# A two-helix minibinder for a DUF4325 protein

An asparagine sits in a loop of the target, a DUF4325 domain-containing protein from Eubacteriales, and our 69-residue minibinder is modelled lying against it. All structures and binding outcomes here are computed, not measured.

Target: MMDNSIVLEFDKSIPNLAGYEYGVSIYEEQIKGKLDISKNFEIEFPDYIEMIASSFVQGLFSDIVNQIGLANTESRLTIKAATLDIAESIKRKL

Starting binder: MSKREKIRKKLVKLANLLALAMMDIDDEIAYIKRTMPEDDPKQRRLIKQLRKMHKKFEKKYVKAMKKLQ

The two are predicted to dock like this:
Amino acid sequence: MMDNSIVLEFDKSIPNLAGYEYGVSIYEEQIKGKLDISKNFEIEFPDYIEMIASSFVQGLFSDIVNQIGLANTESRLTIKAATLDIAESIKRKL
Amino acid sequence: MSKREKIRKKLVKLANLLALAMMDIDDEIAYIKRTMPEDDPKQRRLIKQLRKMHKKFEKKYVKAMKKLQ
């Protein structure tokens, strides 16, 4: 099985992610060109991240949604995070 | 604690407060979209005001994050 997965990195002292443009910047720095979005893919938030704003999620995934559409993004994407509740909350904010 | 460590602690605190404020703004925008008609000019004005505030907070948040790097 091929691994089509990214583990995101942030400042460990900042557990709260927000901002559309910050989300876009993280995508450009850590995701863009590193995942095959024509297949199922995984994005992991490290365990020190506690809260993620909807604007950040919108920015982070904006380019992927523009390329493959929201429905394909939802079906192909797996989110991993500190808890299943956090992962589900991120996916709902797409 | 050194002067640099004190400044870093304040930047971390500021960044976290700004993130929480932006989350509150995101929630308020979502609430307005759920409860007011999409073609209501009051809805558009309220969302525009909240987005302006969000953008100002985001600039400060990103600036703080860059200073922490």

The site comprises the target's loop from Asp11 to Gly19, the helical Tyr20 to Tyr22, and a patch from Met51 to Ser55. Each round makes two edits to the best design so far, initially the starting binder.

## Round 1

Do p.Val12Trp and p.Asp26Glu make this a weaker binder? Yes, much weaker, the prediction says, so neither is kept.

Both lie in the binder's first helix. Trp12 retains valine's contacts with target Ser13 and Ile14, adding Pro15 and a backbone hydrogen bond. Glu26 still bonds to target Ser55 and also reaches Ser54. These gains don't explain the result, though the larger side chains may shift the fit: binder Glu58 loses its bond to the backbone of target Tyr22.

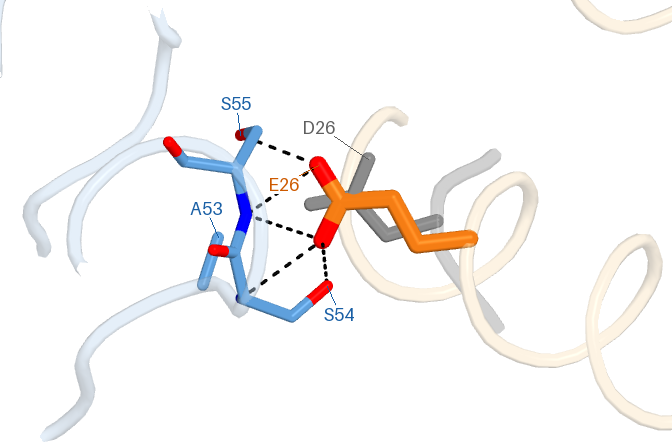
The edit p.Asp26Glu near target Ala53, Ser54 and Ser55, with the old side chain gray, the new one orange and target residues blue. Dashes in these pictures mark polar contacts in a single prediction; the description keeps to bonds found in a majority of the models.

## Round 2

Would ordering p.Asn16Ser with p.Met22Thr give us a better binder? No, we should expect a far worse one.

In the first helix, binder Asn16 hydrogen-bonds to the target's own Asn16, and binder Met22 rests on target Ala18. The variant cannot be placed reliably. Both replacements are shorter and may fail to reach their partners.

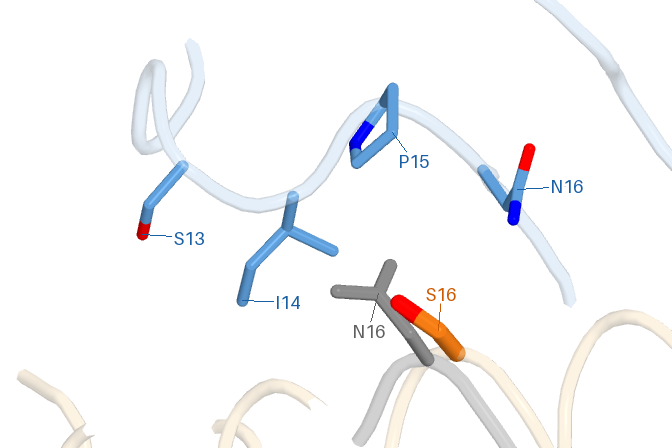
The edit p.Asn16Ser beside target Ser13 to Asn16.

## Round 3

Are p.Met23Leu and p.Tyr61Glu likely to hurt the interaction? Yes, predicted binding drops.

Leu23 keeps methionine's contacts with target Met51, Ile52 and Ala53, but not Asn16. On the second helix, Tyr61 lies against target Tyr22 and bonds to the backbone of target Asn16, whereas Glu61 only grazes the surface. Trading that ring for a charge is the likelier cause, though the edits are not separated.

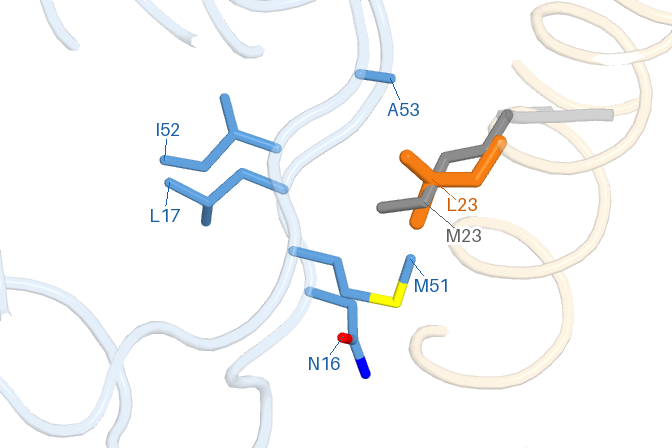
The edit p.Met23Leu among target Asn16, Leu17, Met51, Ile52 and Ala53.

## Round 4

Is complex formation favoured or disfavoured by p.Val12Tyr and p.Val62Ile? Favoured, in the model, and both are carried forward.

Tyr12 keeps the packing on target Ser13 and Ile14 and adds a hydrogen bond to Asp11, which loses its salt bridge with binder Arg8. Ile62, in the second helix, only brushes target Tyr22, as valine does. The new contacts are mostly tyrosine's, but either edit could supply the gain.

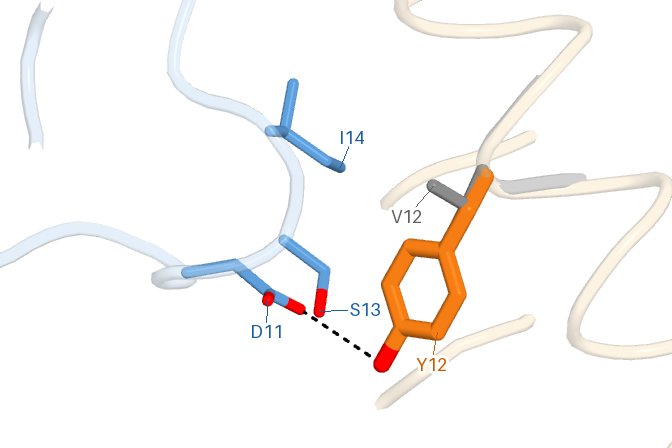
The edit p.Val12Tyr beside target Asp11, Ser13 and Ile14.

## Round 5

What should we expect p.Ala19Arg and p.His54Pro to do to binding strength? Probably weaken it greatly.

Binder Ala19 fits against target Asn16, and binder His54 bonds to target Ser55. No dependable pose emerges after the edits. Arginine may be too large for alanine's place, while proline removes the bonding side chain and could disrupt the second helix.

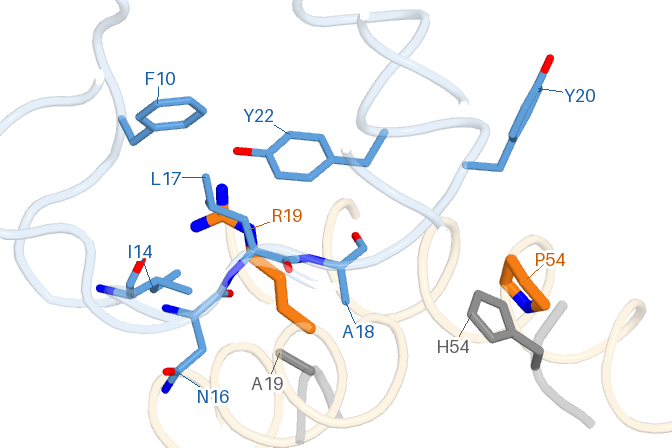
The edits p.Ala19Arg and p.His54Pro, overlaid on the earlier pose near target Ile14, Asn16, Ala18 and Tyr22.

## Round 6

Relative to the best design so far, would p.Tyr12Gln and p.Glu58Lys raise or lower binding? Lower it sharply, the model predicts.

Glutamine removes the ring lying on the target's loop, and lysine replaces a glutamate bonded to the backbone of target Tyr20, Glu21 and Tyr22. The pose becomes uncertain. Exposed backbone NH groups at the start of a helix suit a carboxylate, and lysine cannot accept their hydrogen bonds.

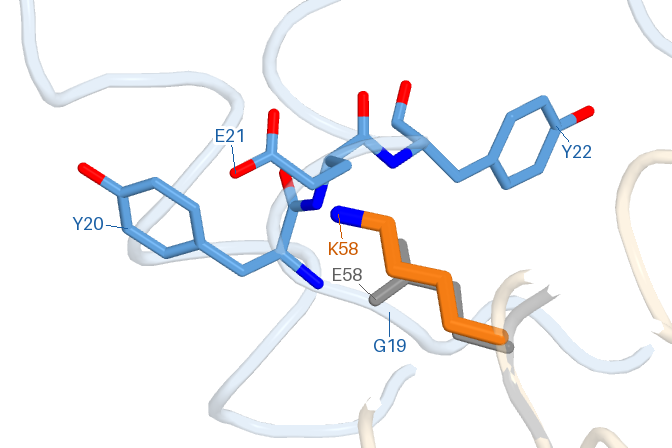
The edit p.Glu58Lys, overlaid on the earlier pose beside target Gly19 to Tyr22.

## Round 7

Do p.Asn16Asp and p.Glu58Arg weaken the binder? Yes, predicted binding falls a long way.

Binder Asn16 now bonds to both target Asn16 and the backbone of Ser13, and aspartate lacks its donor group. Arg58, like lysine, cannot take over glutamate's backbone bonds, however attractive the nearby target Glu21 looks. With no trustworthy pose, both explanations are inferences.

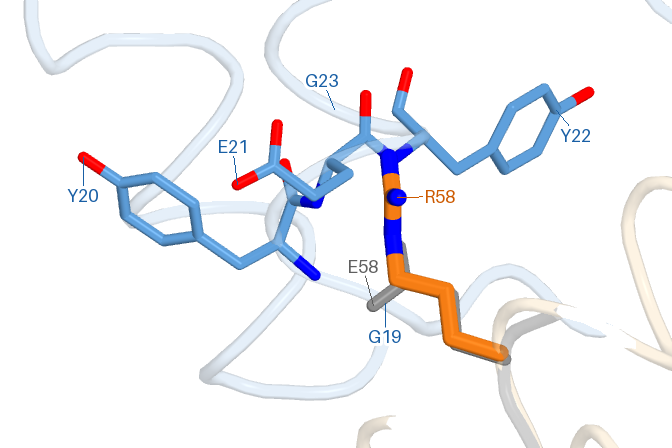
The edit p.Glu58Arg, overlaid on the earlier pose beside target Gly19 to Gly23.

## Round 8

Would a design carrying p.Asp26Asn and p.Leu68Phe be a better one to order? No, it is predicted to be far worse.

Binder Asp26 bonds to the side chain and backbone of target Ser55, while Leu68, at the end of the second helix, just skims target Ile14. The model cannot settle on a placement for the variant. Neutral asparagine may hold the serine less well, but phenylalanine's bulk could also matter.

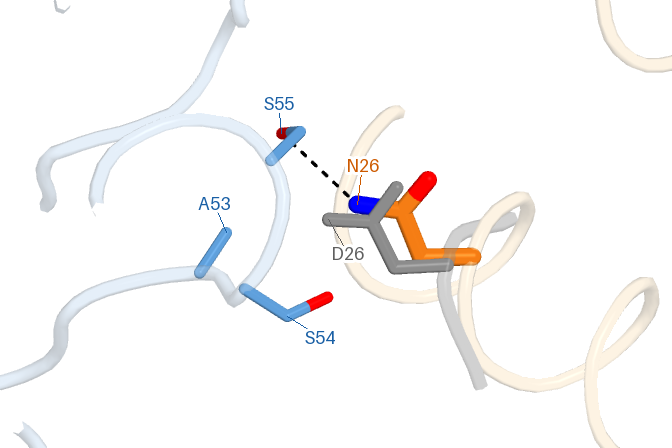
The edit p.Asp26Asn near target Ala53, Ser54 and Ser55.

## Round 9

Are p.Tyr12Val and p.Met65Leu likely to harm the interaction? No, they are predicted to help, and this becomes the best design so far.

Restoring valine gives up tyrosine's bond to target Asp11, and binder Arg8 regains its salt bridge there. Leu65, like methionine, packs on target Ile14 and Tyr22, while binder Ile62 and Leu68 now rest on Tyr22 and Ile14 respectively. Leucine may seat this hydrophobic patch better. Evidently Tyr12 is dispensable.

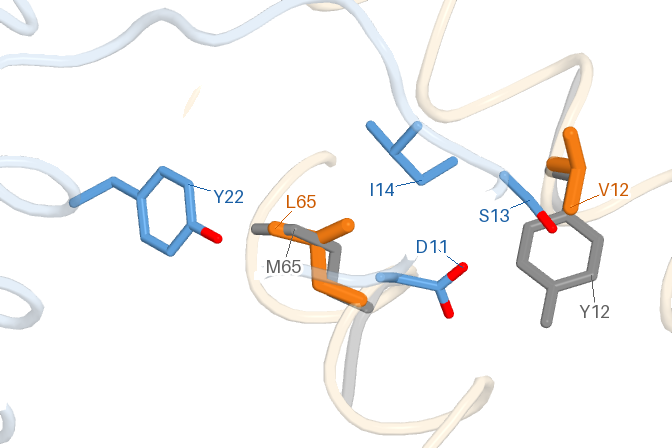
The edits p.Tyr12Val and p.Met65Leu with target Asp11, Ser13, Ile14 and Tyr22.

## Round 10

Do p.Arg8Lys and p.Ala15Asn favour or disfavour the complex? They strongly disfavour it in the prediction.

In the first helix, Arg8 pairs with target Asp11 and bonds to Ser13, but Lys8 holds neither. Asn15 packs on target Ile14 more than alanine does, while binder Asn16 loses its contacts with target Ser13 and Ile14. Either edit may loosen the hold on this loop.

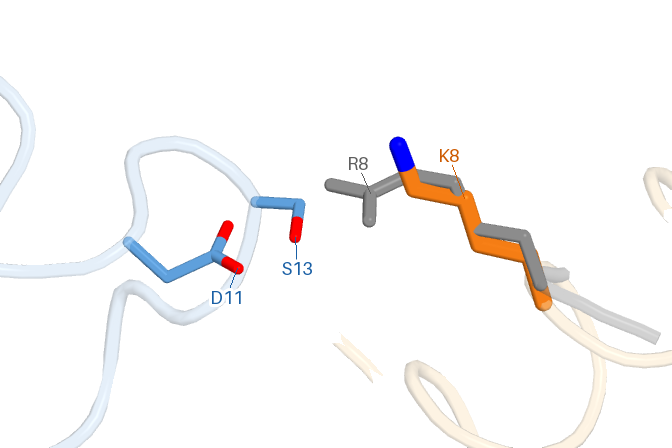
The edit p.Arg8Lys near target Asp11 and Ser13.

## Round 11

What would p.Arg8Lys do to binding when paired with p.Leu68Phe? The pair is expected to weaken it greatly.

Lys8 again finds no lasting partner, whereas Phe68 keeps leucine's contact with target Ile14. This points toward position 8, without isolating it. Arginine's longer, forked side chain can plausibly span target Asp11 and Ser13 where lysine's single amine cannot.

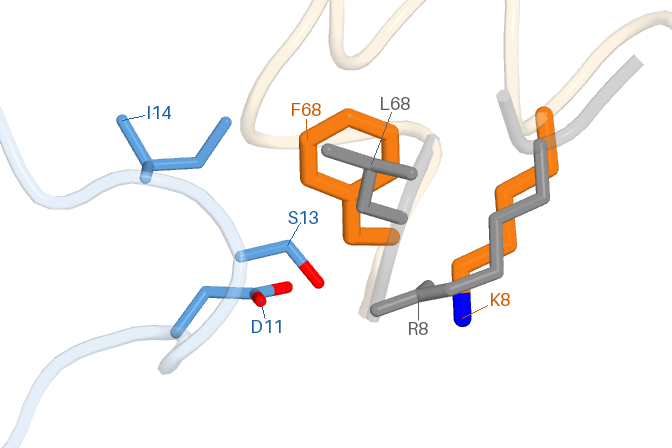
The edits p.Leu68Phe and p.Arg8Lys with target Asp11, Ser13 and Ile14.

## Round 12

Would p.Leu20Val and p.Asp26Tyr raise or lower binding against the best design so far? Lower it steeply, according to the model.

Binder Leu20, in the first helix, leans on target Met51, and Asp26 holds target Ser55. The variant has no convincing pose. Valine may fall short of the methionine, and tyrosine puts a bulky neutral ring where a small acid fits.

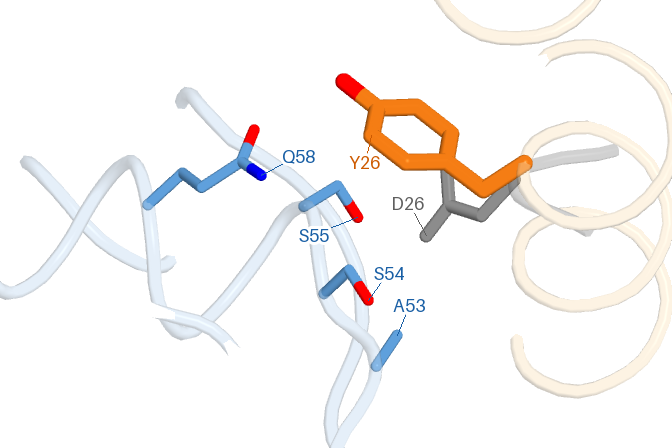
The edit p.Asp26Tyr near target Ala53, Ser54, Ser55 and Gln58.

## Round 13

Do p.Met22Asn and p.Leu65Val make a weaker binder? Yes, a much weaker one by prediction.

Asn22 hardly meets target Ala18, which methionine covers. Val65 keeps target Tyr22 but loses Ile14. Both edits shorten a hydrophobic side chain's reach, which probably leaves the interface less well filled.

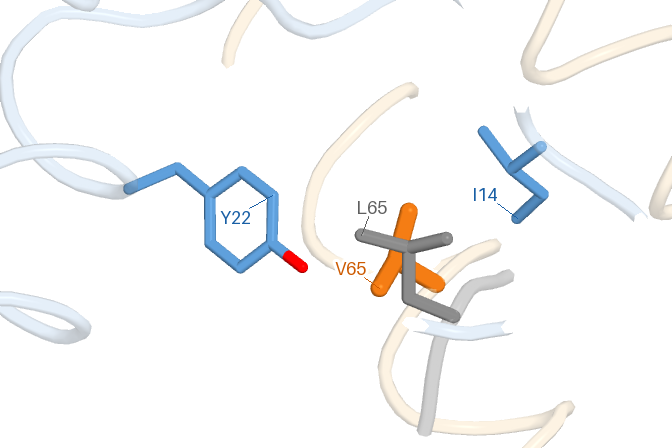
The edit p.Leu65Val with target Ile14 and Tyr22.

## Round 14

Would ordering p.Val12Ala with p.Glu58Arg get us a better binder? No, the predicted binder is far poorer.

Alanine trims the side chain resting on target Ser13 and Ile14, and arginine again removes the acceptor for the backbone of target Tyr20 to Tyr22. Every variant with a positive residue at 58 lacks a reliable pose, this one included, although each carries another edit.

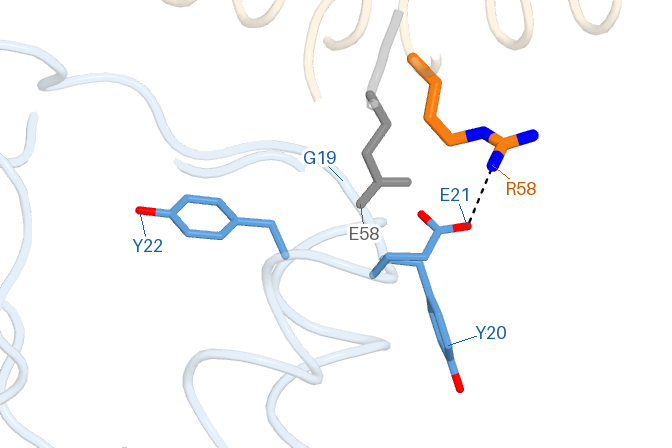
The edit p.Glu58Arg beside target Gly19 to Tyr22.

## Round 15

Are p.Val12Glu and p.Asp26Gln likely to damage the interaction? Yes, severely, the model suggests.

Glu12 bonds to target Ser13 but gives up valine's packing on Ile14. Gln26 bonds to target Ser54 instead of Ser55, and binder His54 loses Ser55 too. Every replacement for Asp26 is larger or neutral, so size and charge may both count there.

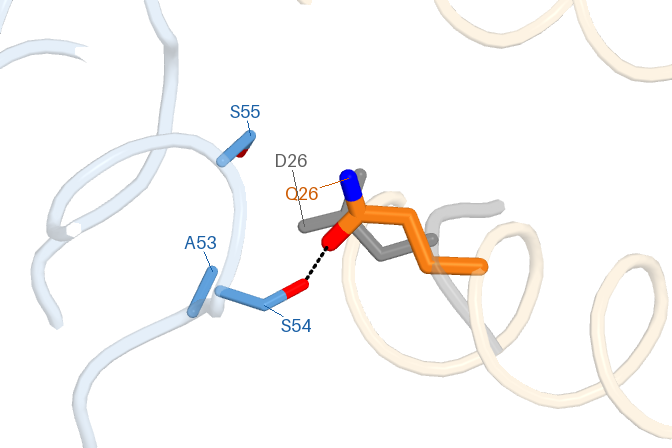
The edit p.Asp26Gln near target Ala53, Ser54 and Ser55.

## Round 16

Is complex formation favoured or disfavoured by p.Met23Gly and p.Tyr31Phe? Favoured, as computed, and both are kept.

Gly23 gives up methionine's packing on target Asn16 and Met51 to Ala53. Position 31, also in the first helix, makes no stable target contact with either ring. Binder Leu20 now meets target Asn16, and binder Asp26 moves its bonds from target Ser55 to Ser54. Removing bulk may let the helix settle differently, though an indirect effect of Phe31 remains possible.

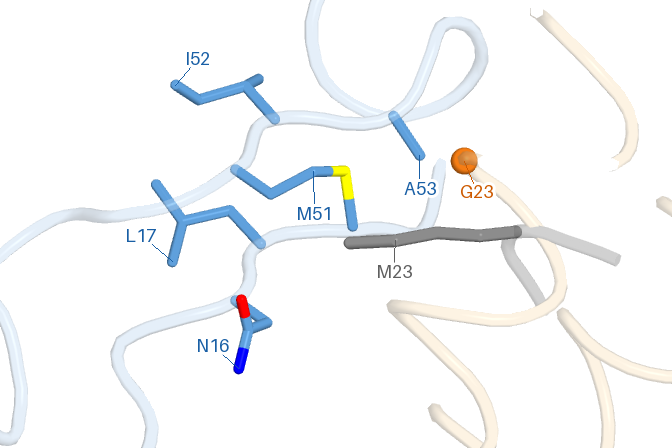
The edit p.Met23Gly among target Asn16, Leu17, Met51, Ile52 and Ala53.

## The resulting design

The best design overall comes from round 16 and carries p.Met23Gly, p.Tyr31Phe, p.Val62Ile and p.Met65Leu. It is predicted to bind far better than the start. Its confidently modelled interface includes salt bridges from binder Asp26 to target Lys93 and from binder Lys66 to target Glu21.

Final binder: MSKREKIRKKLVKLANLLALAMGDIDDEIAFIKRTMPEDDPKQRRLIKQLRKMHKKFEKKYIKALKKLQ

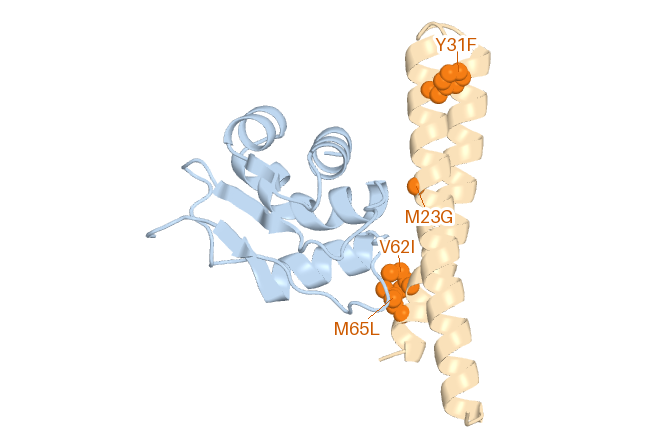
The final complex, with the target pale blue, the binder pale orange and side chains that differ from the start as orange spheres.

## What this target wants

Because edits come in pairs, these preferences are inferred. Along the target's loop, the predictions favour binder Arg8 for target Asp11, valine or tyrosine at 12, an amide at 16, a small residue at 19, and long hydrophobic side chains at 20 and 22.

They favour acids at binder positions 26 and 58: aspartate for the target's Ser54 and Ser55, and glutamate for the backbone around target Tyr20. Binder His54 supplies a further bond to target Ser55, and Tyr61, Ile62 and Leu65 gather around target Tyr22. Position 23 needs no side chain, at least alongside Phe31.

The predictions argue against lysine at 8, a larger or neutral residue at 26, proline at 54, positive charge at 58, glutamate at 61 and shorter side chains at 22 or 65.